# Fitting a nanobody to a Legionella sensor kinase

How do you cover a greasy patch that is ringed by charges? This site on the Legionella sensory box histidine kinase/response regulator sets leucines and a tryptophan on helices, among lysines and polar loops. A binder must bury the hydrocarbon while leaving polar groups with water or a new partner.

Target sequence: MTAKLRILIVEDNAIAAKVLRNHCLKAGFAVDHATGAKAALKFLLQKHYRLILMDLGLADGDGRTLTQWIRGEKNLNQSTAIIVISAHMDETLKHACLAAGANEVLVKPVSRIILDKLLRDSQ

Starting nanobody: QVQLQESGGGLVQAGGSLKLSCTASGLWPSFKEMGWFRQIARKKREFVASIIVEFDYTNYLDSVKGRFIISRDDAKNTLYLQMNSLKPEDTAVYYCAANTKNGDILKSTGYVYWGQGTQVTVSS

A model of the two together, with the target as the first chain:
């Protein structure tokens, strides 16, 4: 038997987090949810994730800064796929997120079609 | 050249307290990760506590959690380890460590700069 692959959702909005969590669970993933940067760091130091869904605006930090930290040498999740999800996006912000180490940047609200494709590609 | 200098070690009775200091001679504003490790003779250095500076995020070895407190004083370029409720098994040489880059804060290989160590001895 193969253990479920695990997704980390970093999102301080309870409604947005619930939506993302439900989609991930239906796709067959185990899910951890961090409400901020410090909560995410606790998970990231303990568990390897297949995918991280990263909101940029966190009450106790910046999702780009957390992304840079994750890419640190010998970190457990150094190579984990990170998808940034942001309420507003322009080319400057997109380039900054990719430079910080994000694999992709999506604009809220993320459509069901896009989210389903992302989750299939993460299988 | 950067030097980390520990102080505050010594002999203490079980149940007592000590506060270790680690003063940096340079690079303090550039340190991204700092921590404390300890070494019992002939064993590998054991992680004790660390801090990710940018997030003020602290992490502790399970056996010291709730007894030890890591903190920083930017004005003095000093990292601290407050050690409370000390036990004989806490006896070790304690080392201060730092890195200007992000890395694995729980392992000695995640740190580049090291102090010379300070002896802590806890008698029963």
């Amino acid at each position: 038997m193969t253990a479920k692959l695990r997704i980390l959702i970093v999102e301080d909005n309870a409604i947005a987090a619930k939506v993302l969590r439900n989609h991930c669970l239906k796709a067959g993933f185990a899910v951890d949810h961090a409400t901020g940067a410090k909560a995410a760091l606790k998970f990231l130091l303990q568990k390897h994730y297949r995918l991280i869904l990263m909101d940029l605006g966190l009450a106790d930090g910046d999702g780009r800064t957390l992304t840079q930290w994750i890419r640190g040498e010998k970190n457990l999740n150094q190579s984990t796929a990170i998808i940034v999800i942001s309420a507003h996006m322009d080319e400057t912000l997109k380039h900054a997120c990719l430079a910080a180490g994000a694999n992709e940047v999506l604009v809220k609200p993320v459509s069901r079609i896009i989210l389903d494709k992302l989750l299939r590609d993460s299988q | 050249q950067v030097q980390l200098q520990e102080s505050g070690g010594g002999l203490v009775q079980a149940g007592g307290s000590l506060k270790l200091s680690c003063t940096a001679s340079g690079l303090w504003p550039s340190f991204k990760e700092m921590g404390w490790f300890r070494q019992i003779a002939r064993k590998k250095r054991e992680f004790v506590a660390s801090i990710i500076v940018e997030f003020d995020y602290t992490n502790y070895l399970d056996s010291v959690k709730g007894r030890f407190i890591i903190s920083r004083d930017d004005a003095k370029n000093t990292l601290y380890l407050q050690m409370n409720s000390l036990k004989p098994e806490d006896t070790a040489v304690y080392y201060c460590a730092a890195n200007t880059k992000n890395g694995d804060i729980l392992k000695s290989t995640g740190y580049v700069y090291w102090g010379q160590g300070t002896q802590v001895t806890v008698s029963s």

All structures and binding effects here are computed, not measured. Numbering runs sequentially along each chain rather than following an antibody scheme, and mutations always belong to the binder.

At the start, the binder's CDR2 loop lays I52, E54, F55 and Y57 against the target's helices, while CDR3 reaches target L45, W69 and N75. Each trial alters the baseline, the best design so far.

## 1. E33Q

Problem: Does E33Q, in CDR1, make a better predicted binder?

Solution: Yes, and it becomes the baseline. E33 grazes target W69, whereas Q33 has no lasting contact, and binder F55 also loses W69. These contacts don't explain the gain, though removing a charge beside a hydrophobic patch may help.

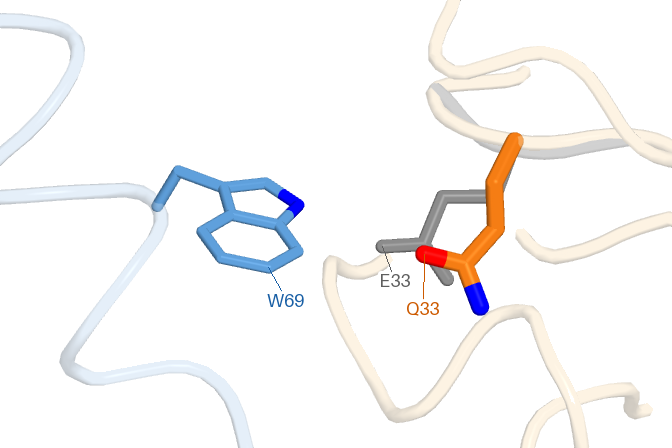
E33Q near target W69, with the old side chain gray, the new one orange and the target blue. Here and below, any dashes link polar atoms that lie close in one sampled model; the text counts only contacts that most of the models share.

## 2. I52M and Y57E

Problem: Would I52M with Y57E strengthen the modelled grip?

Solution: No, it weakens greatly, and the baseline stays. I52 rests on target L41 and W69, and Y57 on K38, L41 and L45, but the variant cannot be placed reliably. Glutamate probably suits those leucines poorly, although methionine may share the blame.

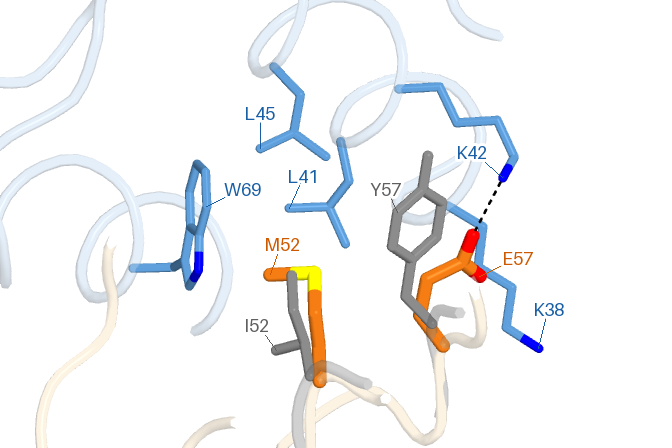
Y57E and I52M beside target L41, L45 and W69.

## 3. D56G, Y57R and D104E

Problem: Is predicted binding lower or higher after D56G, Y57R and D104E?

Solution: Far lower, so none is kept. In the baseline, D56 skims target K38, Y57 covers the leucines, and D104 meets target K74 and N75. The variant has no dependable binding mode. Arginine near the target's lysines and a more flexible CDR2 are both plausible costs.

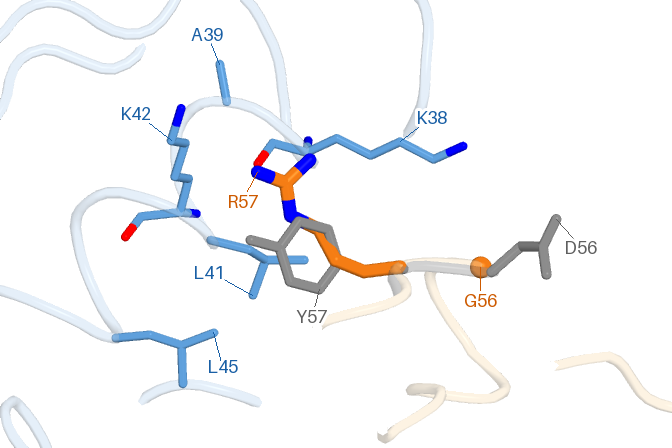
Y57R and D56G overlaid on the baseline pose, near target K38, L41 and K42.

## 4. F55P, Y57L and G103S

Problem: F55P, Y57L and G103S: good idea or bad idea?

Solution: Bad idea; predicted binding drops sharply and the baseline stands. F55 normally nestles among target A37, L41, T65 and L66, while G103 brushes W69, E73 and N75. No convincing complex emerges, perhaps because both CDR2 rings disappear and proline constrains the backbone.

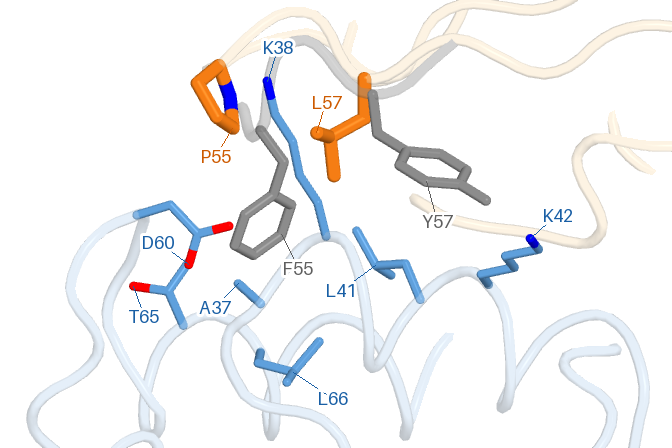
Y57L and F55P overlaid on the baseline pose, near target A37, L41, T65 and L66.

## 5. I52L and Y57F

Problem: Do I52L and Y57F make a better predicted binder?

Solution: No, it's about the same, so the baseline is unchanged. L52 keeps target L41 and W69, and F57 keeps tyrosine's partners while adding K42. Binder F55 gains target G61, and G103 a backbone hydrogen bond to W69. The conservative pair appears tolerated, but the extra contacts bring no clear benefit.

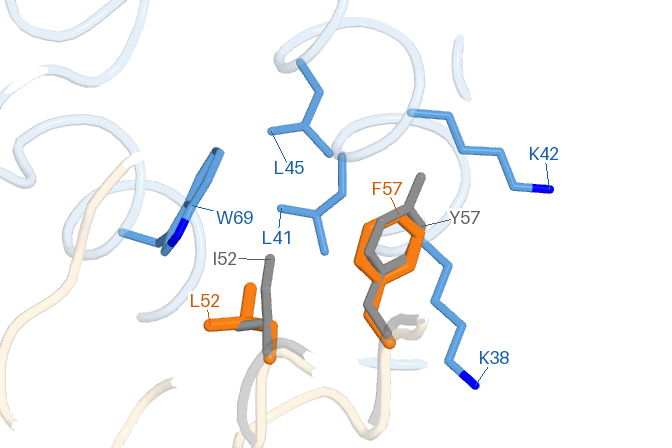
Y57F and I52L beside target L41, K42, L45 and W69.

## 6. F55W and Y57Q

Problem: Would F55W with Y57Q tighten the computed grip?

Solution: No, it loosens severely, and both are discarded. The original rings share target L41, whereas the variant finds no trustworthy placement. Tryptophan may be too bulky for phenylalanine's niche, and glutamine too polar for the leucines.

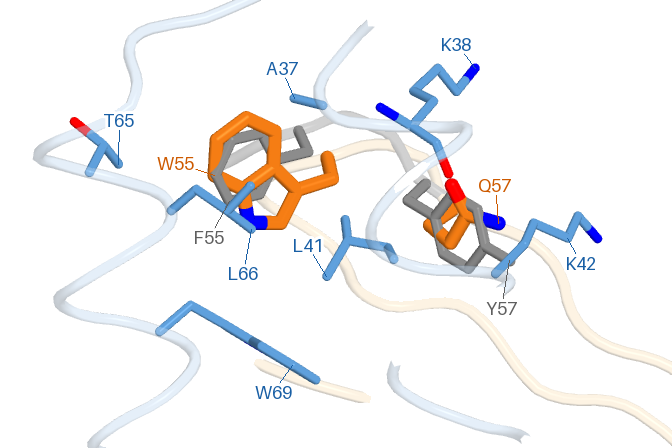
F55W and Y57Q near target K38, L41, L66 and W69.

## 7. Y57V

Problem: Is predicted binding lower or higher after Y57V?

Solution: Much lower, so tyrosine stays. Valine touches target K38, L41 and K42 but loses L45. Binder D104 also trades its backbone hydrogen bond to target N75 for one with E73. This lone mutation suggests that being hydrophobic is not enough at position 57: reach or a broad ring face seems to matter.

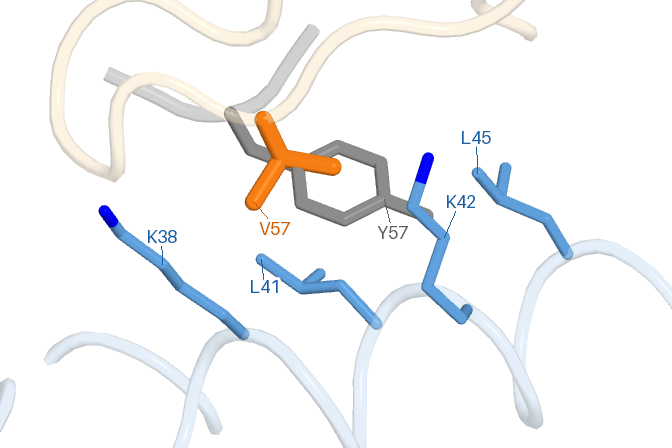
Y57V beside target K38, L41, K42 and L45.

## 8. D104Q and I105L

Problem: Are D104Q and I105L, in CDR3, a good idea or a bad one?

Solution: A bad one; expected affinity falls steeply and neither is kept. D104 lies against target K74 with a backbone hydrogen bond to N75, and I105 leans on L45. The variant's placement is too uncertain to reveal which change hurts.

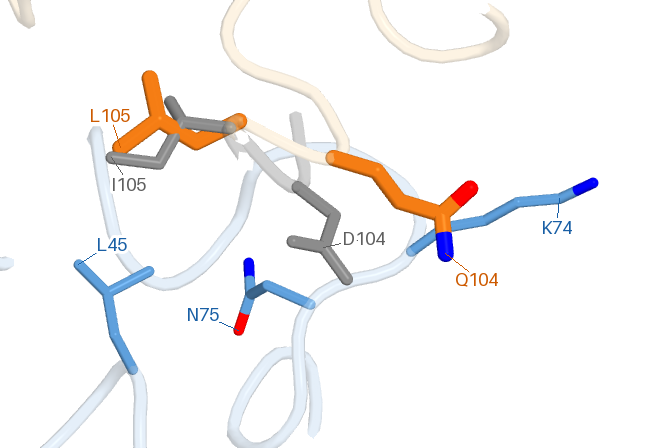
D104Q and I105L near target L45, K74 and N75.

## 9. D104N and V112A

Problem: Do D104N and V112A improve the binder in the model?

Solution: Yes, and both enter the baseline. N104 retains aspartate's contacts, adding a backbone-to-backbone hydrogen bond with target E73 and a hydrogen bond to K74's backbone. Unlike charged aspartate, asparagine's side chain can donate hydrogen bonds, which should suit this loop. Position 112 has no stable contact before or after, but its contribution cannot be separated.

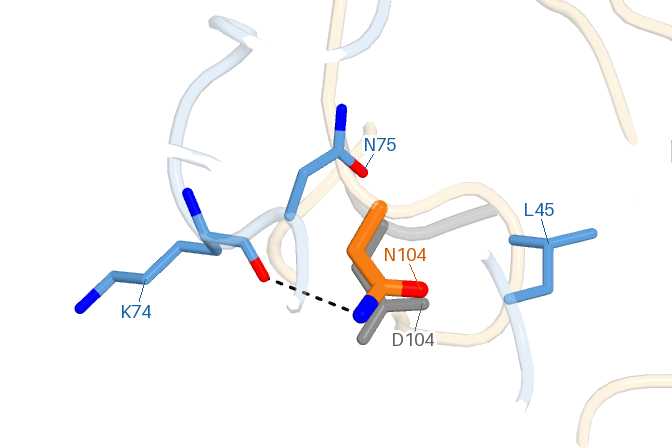
D104N beside target K74 and N75.

## 10. W28T, Y57F and T109E

Problem: Would W28T, Y57F and T109E strengthen predicted binding?

Solution: Yes, they do, and all three carry forward. F57 adds target K42, binder N59 settles on L45, and N104 presses against N75. Position 28 makes no lasting contact, and 109 still only grazes target K74. Shedding the hydroxyl may improve the ring's fit, but Y57F gives no gain alongside I52L in trial 5, so the credit belongs to the set.

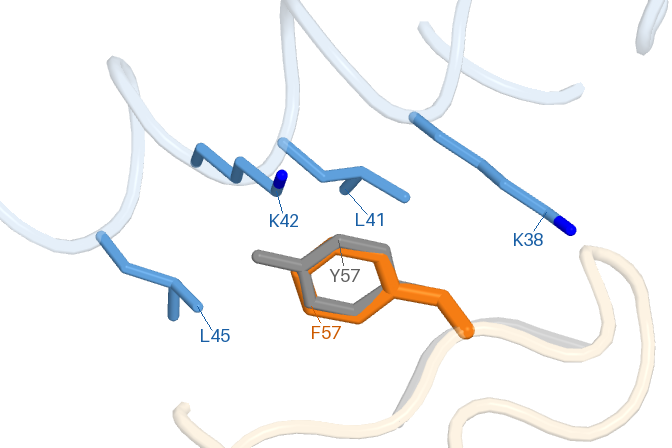
Y57F beside target K38, L41, K42 and L45.

## 11. F55M and F57Y

Problem: Is computed binding lower or higher after F55M and F57Y?

Solution: Lower, so both phenylalanines remain. M55 holds target L41, T65 and L66 but misses A37, and Y57 gives up K42. Binder D56 gains a backbone hydrogen bond to target K38, apparently too little to offset the poorer packing.

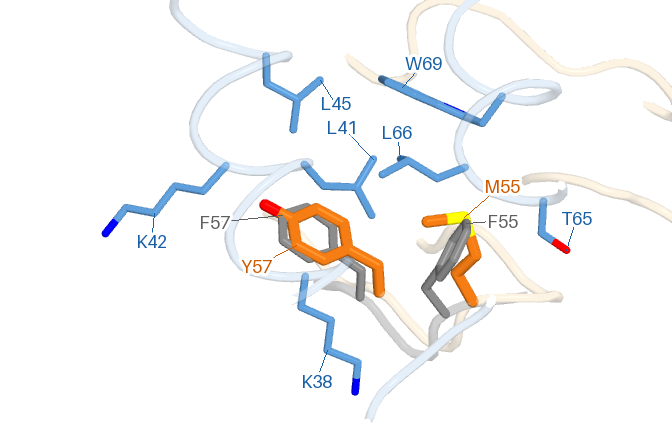
F55M and F57Y near target L41, K42, T65 and L66.

## 12. E54S, F55R and F57Y

Problem: E54S, F55R and F57Y: good or bad for binding?

Solution: Bad; predicted binding plunges and the baseline holds. The nanobody docks differently. S54 leaves target T65, R55 forms salt bridges with target E104 and D121 near the like-charged K117, and Y57 moves to target E104 and V105. Arginine probably fits badly in the original hydrophobic niche.

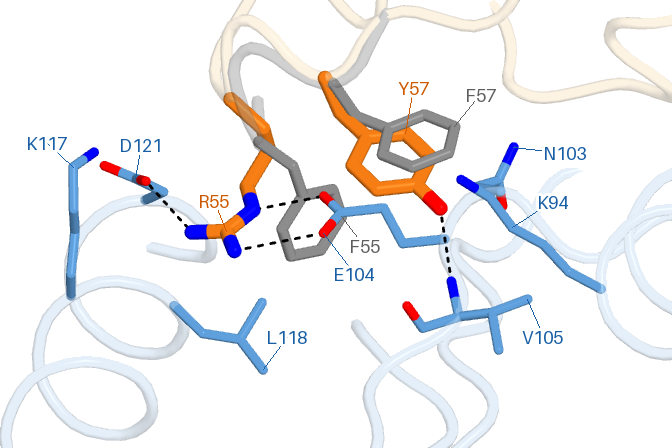
F55R and F57Y near target E104, K117 and D121, with the baseline binder overlaid on the variant's pose.

## 13. E54R, F55Y and G103Y

Problem: Do E54R, F55Y and G103Y make a better predicted binder?

Solution: No, a far worse one, which is set aside. All three positions abandon their old partners as the pose shifts. R54 forms a salt bridge with target E104, Y55 lies on target K94, L98 and E104, and Y103 makes a backbone hydrogen bond to target N103. Added bulk or reversed charge may disfavor the original site.

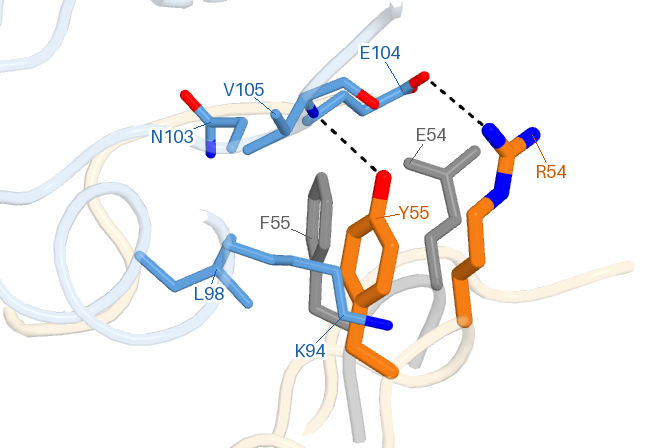
F55Y and E54R near target K94, L98 and E104, with the baseline binder overlaid on the variant's pose.

## 14. E54Q and I105T

Problem: Would E54Q with I105T firm up the modelled grip?

Solution: No, it becomes far weaker, and neither is adopted. Q54 still rests on target T65, but T105 scarcely reaches L45, isoleucine's partner. The smaller, polar threonine is the likelier cause, although the lost charge at 54 could also count.

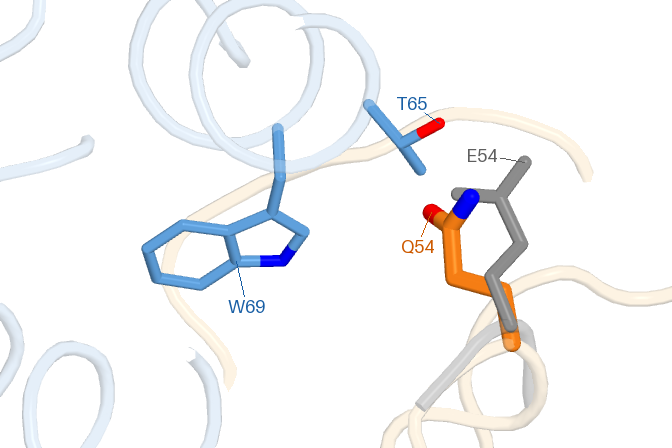
E54Q beside target T65 and W69.

## 15. F55L and F57M

Problem: Is expected affinity lower or higher after F55L and F57M?

Solution: Far lower, so the rings stay. L55 loses target A37 and L41 while gaining W69, and M57 exchanges K42 and L45 for A37. Binder E54, N59 and N104 also lose packing, and binder K65 approaches the similarly positive target K42. Flat, rigid rings may brace the wider interface better than these aliphatic chains.

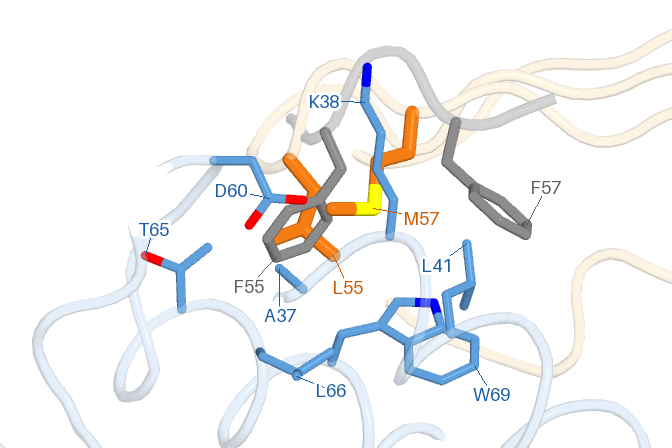
F55L and F57M near target A37, L41, L66 and W69.

## 16. F31L, F57Y and N104D

Problem: F31L, F57Y and N104D: good idea or bad idea?

Solution: Bad idea; predicted binding drops and the baseline is retained. Position 31 has no stable contact either way. Y57 loses target K42, binder N59 leaves L45, and D104 keeps only its backbone hydrogen bond to target N75. This fits trials 9 and 10, though no mutation is isolated.

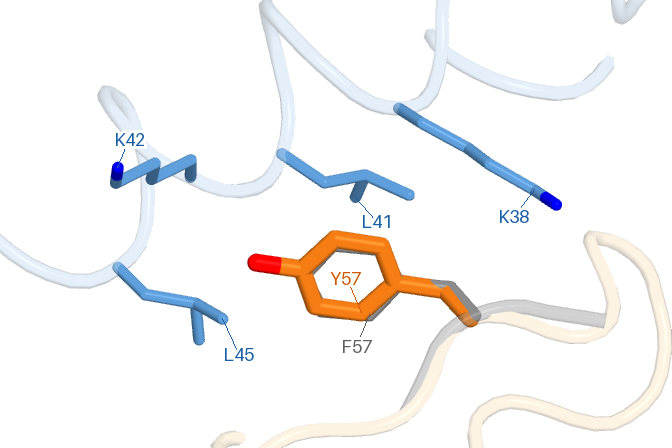
F57Y beside target K38, L41, K42 and L45.

## What this target wants

The best design comes from trial 10. It carries W28T, E33Q, Y57F, D104N, T109E and V112A, and is predicted to bind far better than the start, with a confidently modelled interface.

Final sequence: QVQLQESGGGLVQAGGSLKLSCTASGLTPSFKQMGWFRQIARKKREFVASIIVEFDFTNYLDSVKGRFIISRDDAKNTLYLQMNSLKPEDTAVYYCAANTKNGNILKSEGYAYWGQGTQVTVSS

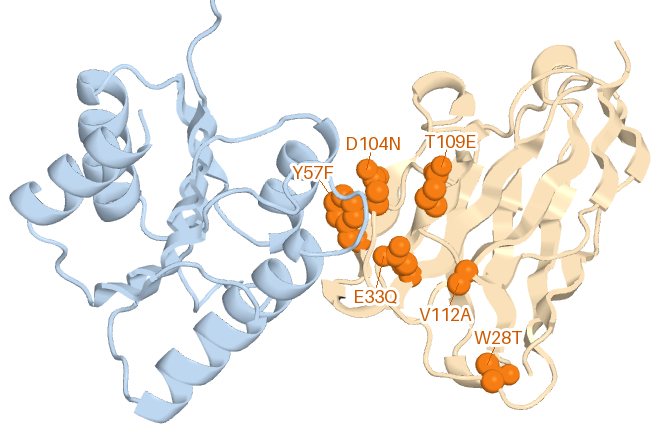
The final complex, with the target pale blue, the binder pale orange and the mutated side chains as orange spheres.

The predictions favor two aromatic rings in CDR2: phenylalanine at 55 against target A37, L41, T65 and L66, and phenylalanine at 57 across target K38, L41, K42 and L45, where tyrosine also serves. Around them, hydrophobic binder I52 covers target L41 and W69, while I105 and L106 cover L45.

At the polar edge, they favor glutamine over glutamate at binder position 33, and designs with asparagine at 104, hydrogen bonding along the target's E73 to N75 loop. They argue against charged or non-aromatic residues at 55 and 57, larger rings at 55, and a small polar residue at 105. Most of these lessons come from combined mutations, since only E33Q and Y57V are tested alone.